Tuning an antibody against the antirepressor protein Cro

The surface this antibody covers on Cro, an antirepressor protein from Enterobacterales, is mostly helical. It includes the first helix, the short loop after it and parts of the next helices, along with an aspartate on a separate loop. The binder is an antibody Fv, made of a heavy and a light variable domain.

Target sequence: MQKSTQIKILSIMSQSELGRRLGKTPQTISGWFKKRVPAEEVIPACEALDWGVTPHELRPDKYPNPTDGLPVGCKVNRSNEPELIHENQA

Starting antibody: VH: QVQLVQSGAEVKKPGASVKVSCKASGYTSTDSKMNWMRQAPGQGLEWMGWIIEPFDLSTYADKFQGRVTFTLDTSISTAYMELSRLRSDDTAVYYCARTDLASNALLYWGQGTLVTVSS VL: DVVMTQSPLSLPVTLGQPASISCRSSQSVDRPYLSKLRHWYLQKPGQSPQLLIYLVSNRASGVPDRFSGSGSGTDFTLKISRVEAEDVGVYYCMQIFQLPNTFGQGTKLEIK

Structure prediction before any mutation:
Amino acid sequence: MQKSTQIKILSIMSQSELGRRLGKTPQTISGWFKKRVPAEEVIPACEALDWGVTPHELRPDKYPNPTDGLPVGCKVNRSNEPELIHENQA
Amino acid sequence: QVQLVQSGAEVKKPGASVKVSCKASGYTSTDSKMNWMRQAPGQGLEWMGWIIEPFDLSTYADKFQGRVTFTLDTSISTAYMELSRLRSDDTAVYYCARTDLASNALLYWGQGTLVTVSS
Amino acid sequence: DVVMTQSPLSLPVTLGQPASISCRSSQSVDRPYLSKLRHWYLQKPGQSPQLLIYLVSNRASGVPDRFSGSGSGTDFTLKISRVEAEDVGVYYCMQIFQLPNTFGQGTKLEIK
């Protein structure tokens, strides 16, 4: 999962709250952040995130266009802002 | 109870850098966000960005991009904000605040750190 | 960026009277959860800000029930049913439904 997508998800809710809404364990959600959201979970995850993250943002390999998988009439809420990720060495 | 204690006031010259620390004490979740705000004298609050646990993800407001860096030292429960190339309009009180997981709001605030930039 | 516009910016109130502060976002989010990602903070004189209302309408722990929040669309409102002396300070709305997170300009509440 791209760091910009991780930030956007976590700006909406915690991993624990996302897991609670999806009926997934914290370990499962943590695995999605470290790797990727399974294809069958992309739409449920977007629904749980209230479409604050698009299917394209979660899985650009499965949803190559920015509007792919969106409900009809839904505007793309994804910001076109530059990626603001800074990796820290603590 | 969770407390955030910030480093003391600083006086800097234009062109210098400042590093403000924010030490957390008391128990809190590790799945949270440390936010940084500033407040110029007589003015409102301004969100500067955050650093997110886990993964050490930082987001900076565009105004500060390229001049600010957030870091964590988890071994001493301390977050840092470093602002470089200071100018007089960077004079402000700088706050750290931790996002609460249940409310998704800034529940825990540091006491603030006055940074004065003067020639 | 989402601009949060507060009204009024200065609010002199007679002790014991009601007060109302509005906050308008430059963008709306017509979603059941994202629309709730808005909060109120109070900064009393000489203090750090403190959480007052979270997710539009929930009072933070220790906040008296004379404070209430509501809102929909681009508008959301903080109400104080009876202003007390300890309510003096600057009230800030904040949105977190879109990065970067942004505050309103602040509303200074004073006892007249």

All structures and outcomes here are computed predictions, not measurements. Residues are numbered sequentially along each chain, without any antibody numbering scheme. Each mutant is made from and compared with the template, meaning the best design so far.

At the start, the heavy chain lies along the target's first helix, around Leu10, while light CDR1 spans target Ile12 and Asp50.

The first mutation, heavy F55N, replaces a CDR2 phenylalanine that rests against target Gln15 and Phe33. When binding is evaluated, the change is predicted neither to help nor to hurt, so the template stays. The antibody shifts, and Asn55 meets target Leu10 instead, which may make up for the lost ring.

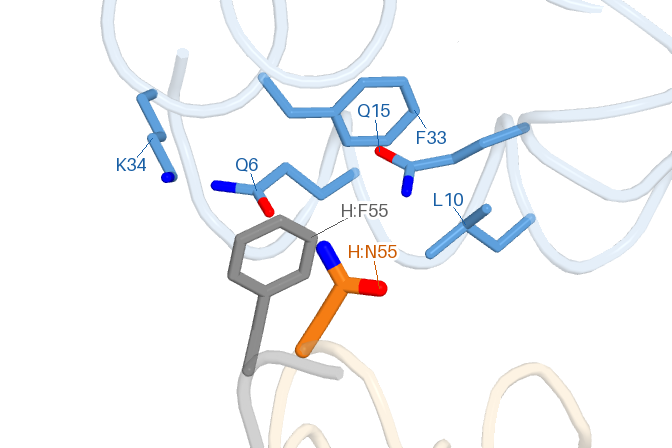
Heavy F55N, with the old side chain in gray, the new one in orange, and target residues including Leu10, Gln15 and Phe33 in blue. These views use one predicted model apiece and draw its polar contacts as dashes; a bond that most other predictions lack is treated as absent in the text.

Heavy D31L alters a CDR1 aspartate that only grazes target Ser14, Gln15 and Ser16. Modelling suggests far poorer binding, and the mutant is dropped. It cannot be placed reliably on the target, so its contacts are unknown. A hydrophobic side chain may be a poor match for this polar stretch.

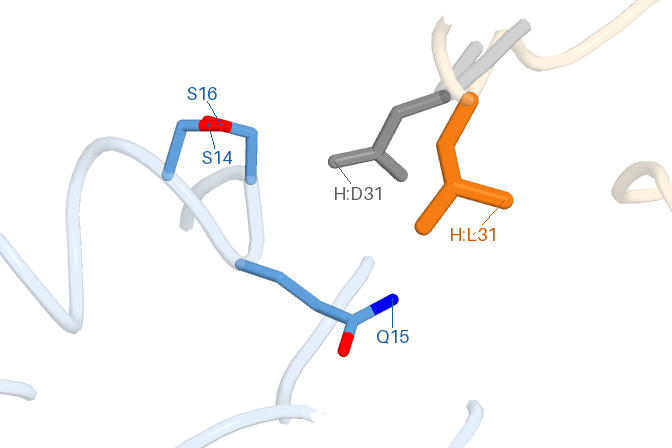
Heavy D31L laid onto the template's pose, beside target Ser14, Gln15 and Ser16.

Heavy N104L removes a CDR3 amide that hydrogen-bonds to the backbone of target Ile12. Afterward, the antibody is expected to hold on about as tightly as the template, which is retained. The pose moves, and Leu104 merely brushes target Ile12 and Met13. That hydrogen bond appears dispensable at this stage.

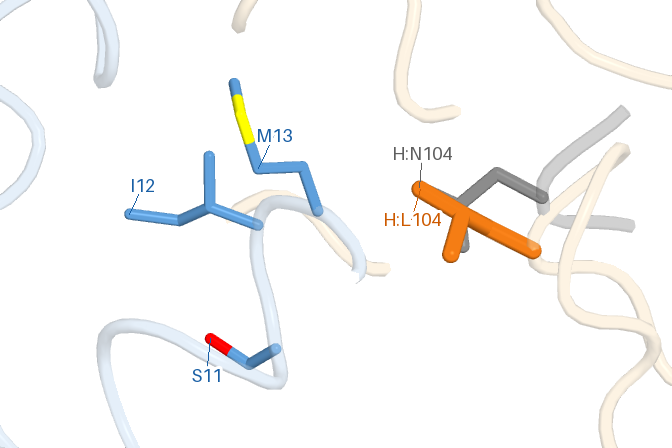
Heavy N104L with target Ser11, Ile12 and Met13.

Light Y33F takes the hydroxyl off a CDR1 tyrosine that touches target Ile12, Met13, Arg21 and Asp50. The tyrosine hydrogen-bonds to the Ile12 backbone and, through its own backbone, to Asp50. Introduce the mutation and you get no real shift in predicted binding, so it is not kept. Phe33 loses the Ile12 hydrogen bond and the Arg21 contact but preserves the rest, suggesting that the hydroxyl adds little.

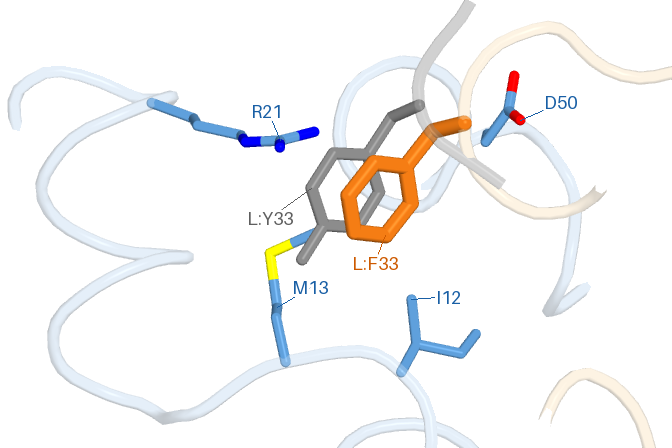
Light Y33F with target Ile12, Met13, Arg21 and Asp50.

Heavy E53M changes a CDR2 glutamate that has no lasting contact with the target. Predicted affinity stays about the same, and the template stands. Although the pose adjusts, methionine finds no partner on the target either, so this charge probably matters little.

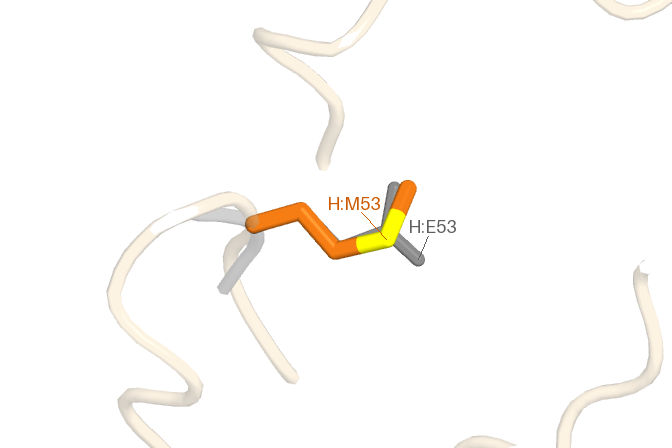
Heavy E53M, with no target residue near enough to draw.

Heavy M34I replaces a CDR1 methionine that also makes no steady contact with Cro. The mutant behaves as an improved binder in the prediction and becomes the template. Ile34 likewise stays off the target, so direct contacts do not explain the gain. The pose does shift, and since this position usually faces into the domain, a branched side chain may seat the loop differently.

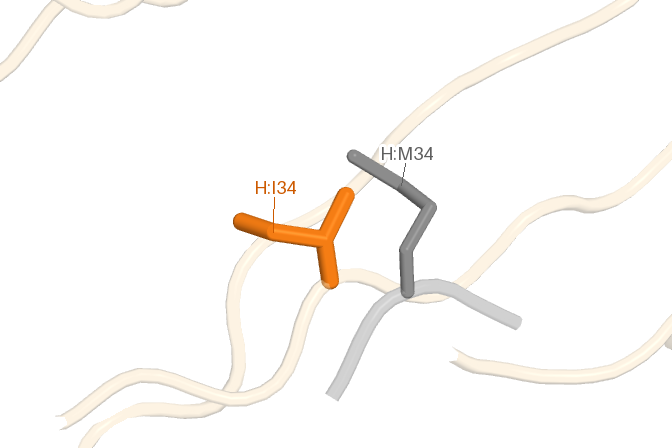
Heavy M34I, with no target residue close enough to show.

Heavy F55Y adds a hydroxyl to the ring lying against target Gln15 and Phe33. On evaluation, it hurts predicted binding and is set aside. Tyr55 touches target Leu10 and Gln15 and hydrogen-bonds to the latter, but leaves Phe33. In the altered pose, light Phe97 and Gln98 also reach target Arg78. Since the smaller asparagine is tolerated here, the extra length is a likelier problem than polarity.

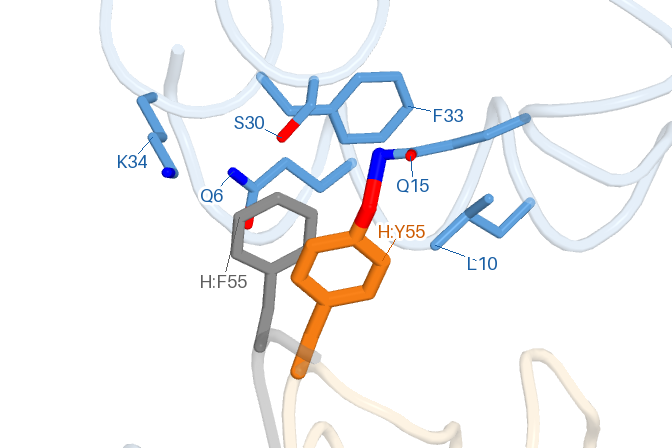
Heavy F55Y among target residues including Leu10, Gln15, Ser30 and Phe33.

Light L34F enlarges a CDR1 leucine that contacts target Ile12 and Asp50 and bonds to Asp50 through its backbone. The calculation points to poorer binding, so leucine stays. Phe34 keeps those contacts and adds target Gly52, while heavy Asp31 gains hydrogen bonds to the backbone of target Gln15 and Ser16. However, light Pro32 leaves target Asp50, and light Arg31 trades its salt bridge and hydrogen bond there for a bond to the backbone of target Trp51. The bulkier ring seems to disturb the loop's fit around Asp50.

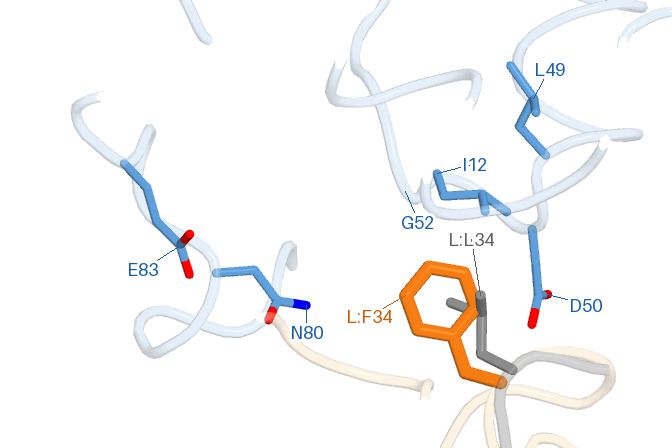
Light L34F with target residues including Ile12, Leu49, Asp50 and Gly52.

Heavy P54L replaces a CDR2 proline that scarcely reaches target Gln15. After this mutation, the antibody is predicted to hold on far more tightly, and the template becomes heavy M34I/P54L. Leu54 sits against Gln15, and as the pose shifts, heavy Asp31 settles onto target Ser14 and Gln15, hydrogen-bonding to the latter's backbone. Leucine's longer reach probably helps, and releasing proline's backbone constraint may also let the loop fit more closely.

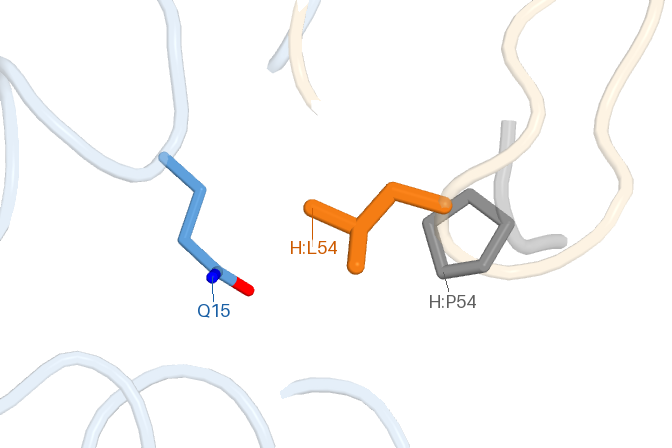
Heavy P54L beside target Gln15.

Heavy E53D shortens the neighboring glutamate, which still has no stable target contact. Make this change and computed binding is essentially unmoved, so the template remains. Asp53 does not engage the target either, in keeping with the indifference to methionine at this position.

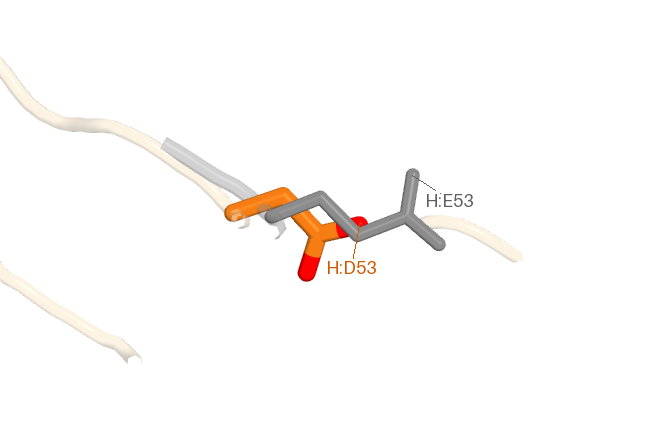
Heavy E53D, with no target residue within drawing range.

Heavy T99D puts a negative charge at the base of CDR3, where threonine has no persistent contact with Cro. Predicted affinity goes up, making heavy M34I/P54L/T99D the template. Asp99 has no such contact either, but the interface rearranges. Heavy Lys33 and Phe55 now press against target Leu10, while heavy Asp31, Trp50 and Phe55 lose contact with target Ser14, Ser11 and Lys34, respectively. The benefit is presumably indirect, perhaps through closer packing around Leu10.

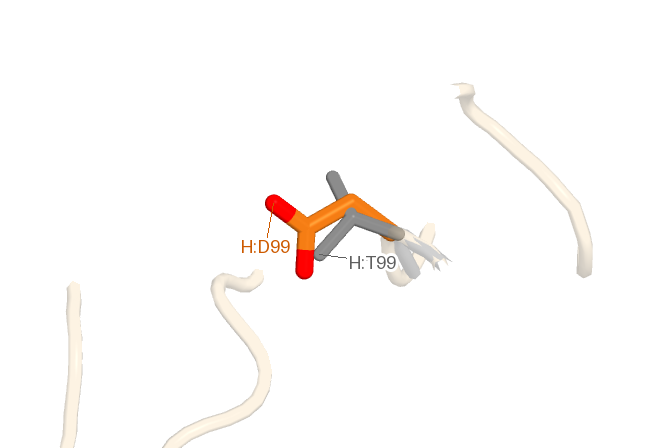
Heavy T99D, with no target residue near enough to appear.

Heavy K33T shortens the CDR1 lysine that lies against target Leu10 and hydrogen-bonds to its backbone. The mutant is modelled as a severely compromised binder and is discarded. No trustworthy pose emerges. Threonine is probably too short to reach the same carbonyl, and it also lacks lysine's positive charge.

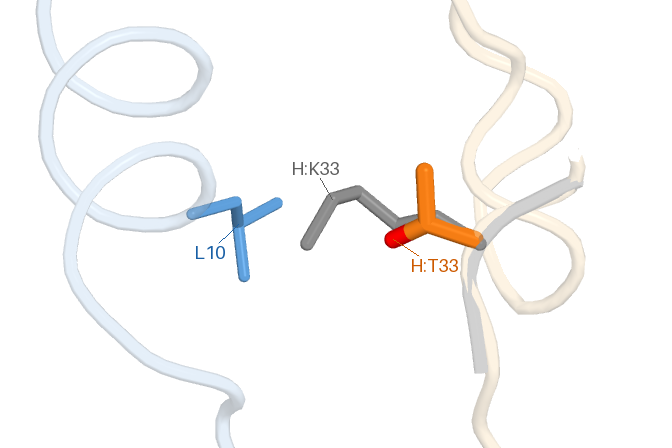
Heavy K33T laid onto the template's pose, beside target Leu10.

Heavy N104R changes an asparagine that now touches target Met13 and hydrogen-bonds to the backbone of Leu10, Ser11 and Ser14. Evaluated against the template, it hurts predicted binding and is not kept. Arg104 retains only the Met13 contact. Despite some new contacts elsewhere, heavy Lys33 and Ile52 no longer pack against target Leu10, and heavy Asp31 loses its bond to the backbone of target Ser16. Because leucine is tolerated on the earlier template, arginine's size or charge may matter as much as the missing bonds.

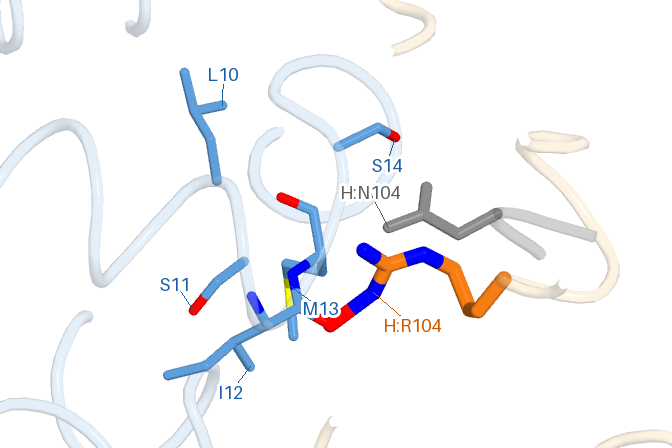
Heavy N104R with the target stretch from Leu10 to Ser14.

Heavy F55N comes up again, on a template where the ring contacts target Leu10, Gln15, Ser30 and Phe33. Modelling suggests roughly unchanged binding, and phenylalanine stays. Asn55 keeps Leu10 and hydrogen-bonds to Gln15, which may offset the lost packing. Elsewhere, heavy Lys33 loses its packing against target Leu10, and light Tyr33 exchanges packing against target Ile12 for a bond to its backbone.

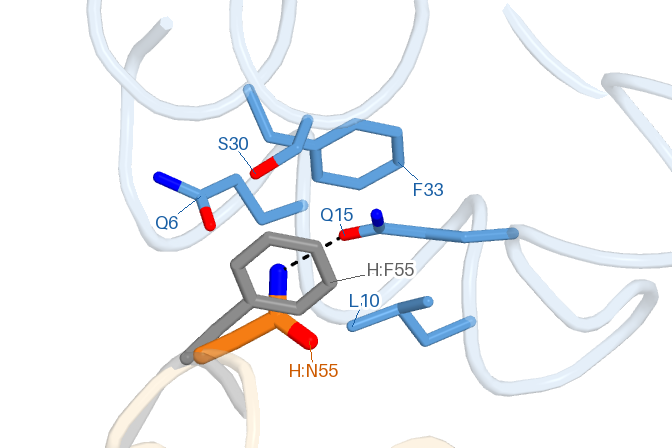
Heavy F55N with target residues including Leu10, Gln15, Ser30 and Phe33.

Heavy A102Y places a large ring where a CDR3 alanine just skims target Glu17. With it, the antibody is expected to grip about as tightly as the template, so alanine remains. Tyr102 lies against Glu17, and light Gln98 picks up target Glu81. Packing against these charged side chains may repay little more than the cost of displacing their water.

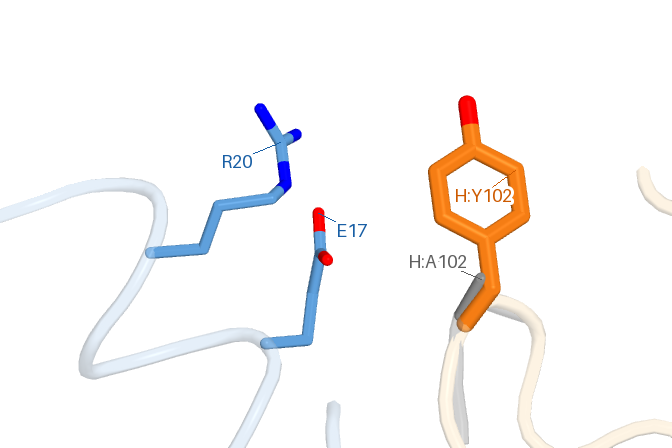
Heavy A102Y with target Glu17 and Arg20.

Light R31H replaces a CDR1 arginine that rests on target Asp50, forms a salt bridge with it and hydrogen-bonds to its backbone. Introduce histidine and you get a decline in predicted binding, so arginine stays. His31 still touches Asp50 but makes neither polar interaction. Light Pro32 also loses Asp50, though light Tyr33 gains a bond to the backbone of target Ile12. Shorter and mostly uncharged, histidine is probably a weaker partner for the aspartate.

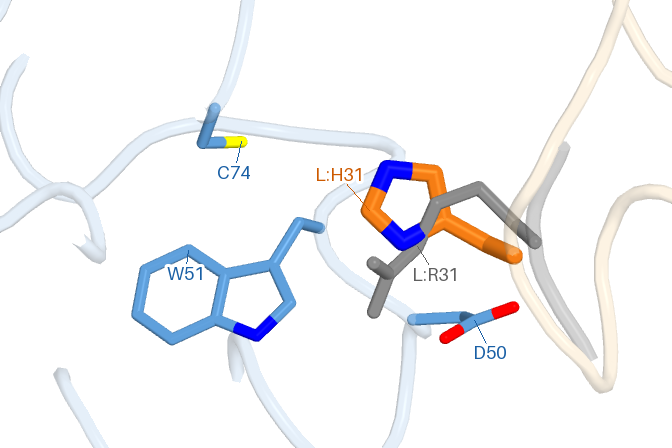
Light R31H with target Asp50, Trp51 and Cys74.

The best design overall is heavy M34I/P54L/T99D with the light chain unchanged, and it is predicted to bind far better than the starting antibody.

Final antibody: VH: QVQLVQSGAEVKKPGASVKVSCKASGYTSTDSKINWMRQAPGQGLEWMGWIIELFDLSTYADKFQGRVTFTLDTSISTAYMELSRLRSDDTAVYYCARDDLASNALLYWGQGTLVTVSS VL: DVVMTQSPLSLPVTLGQPASISCRSSQSVDRPYLSKLRHWYLQKPGQSPQLLIYLVSNRASGVPDRFSGSGSGTDFTLKISRVEAEDVGVYYCMQIFQLPNTFGQGTKLEIK

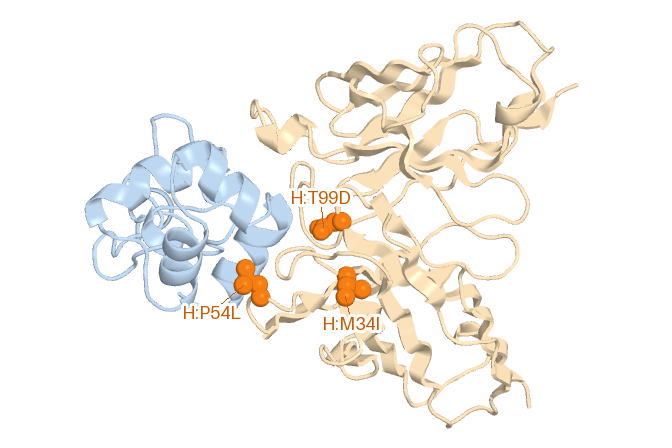
The final complex, with the target in pale blue, the antibody in pale orange and the side chains of heavy M34I/P54L/T99D as orange spheres.

In the confidently modelled final interface, the predictions favor hydrophobic packing on the target's first helix, combined with polar groups that meet the backbone near its end. Heavy Trp50, Ile52, Phe55, Leu57 and Thr59 cover the face bearing target Ile7 and Leu10. Heavy Lys33 supplies a long hydrogen-bond donor to target Leu10, heavy Asn104 a compact amide for the nearby backbone, and heavy Asp31 a small polar partner for target Ser16. Leucine at heavy 54 suits target Gln15. On the light chain, the predictions favor arginine at 31 for target Asp50, with an aromatic ring at 33 and leucine at 34 spanning target Ile12 and Asp50. They also favor heavy Ile34 and Asp99, which appear to act from behind the interface.

The changes they disfavor are leucine at heavy 31 and threonine at heavy 33 above all, followed by histidine at light 31 and the bulkier heavy Tyr55, heavy Arg104 and light Phe34. Heavy 53 and 102 tolerate the substitutions tried. Extra contacts alone do not ensure better predicted binding, particularly when they come at the expense of those around target Leu10 and Asp50.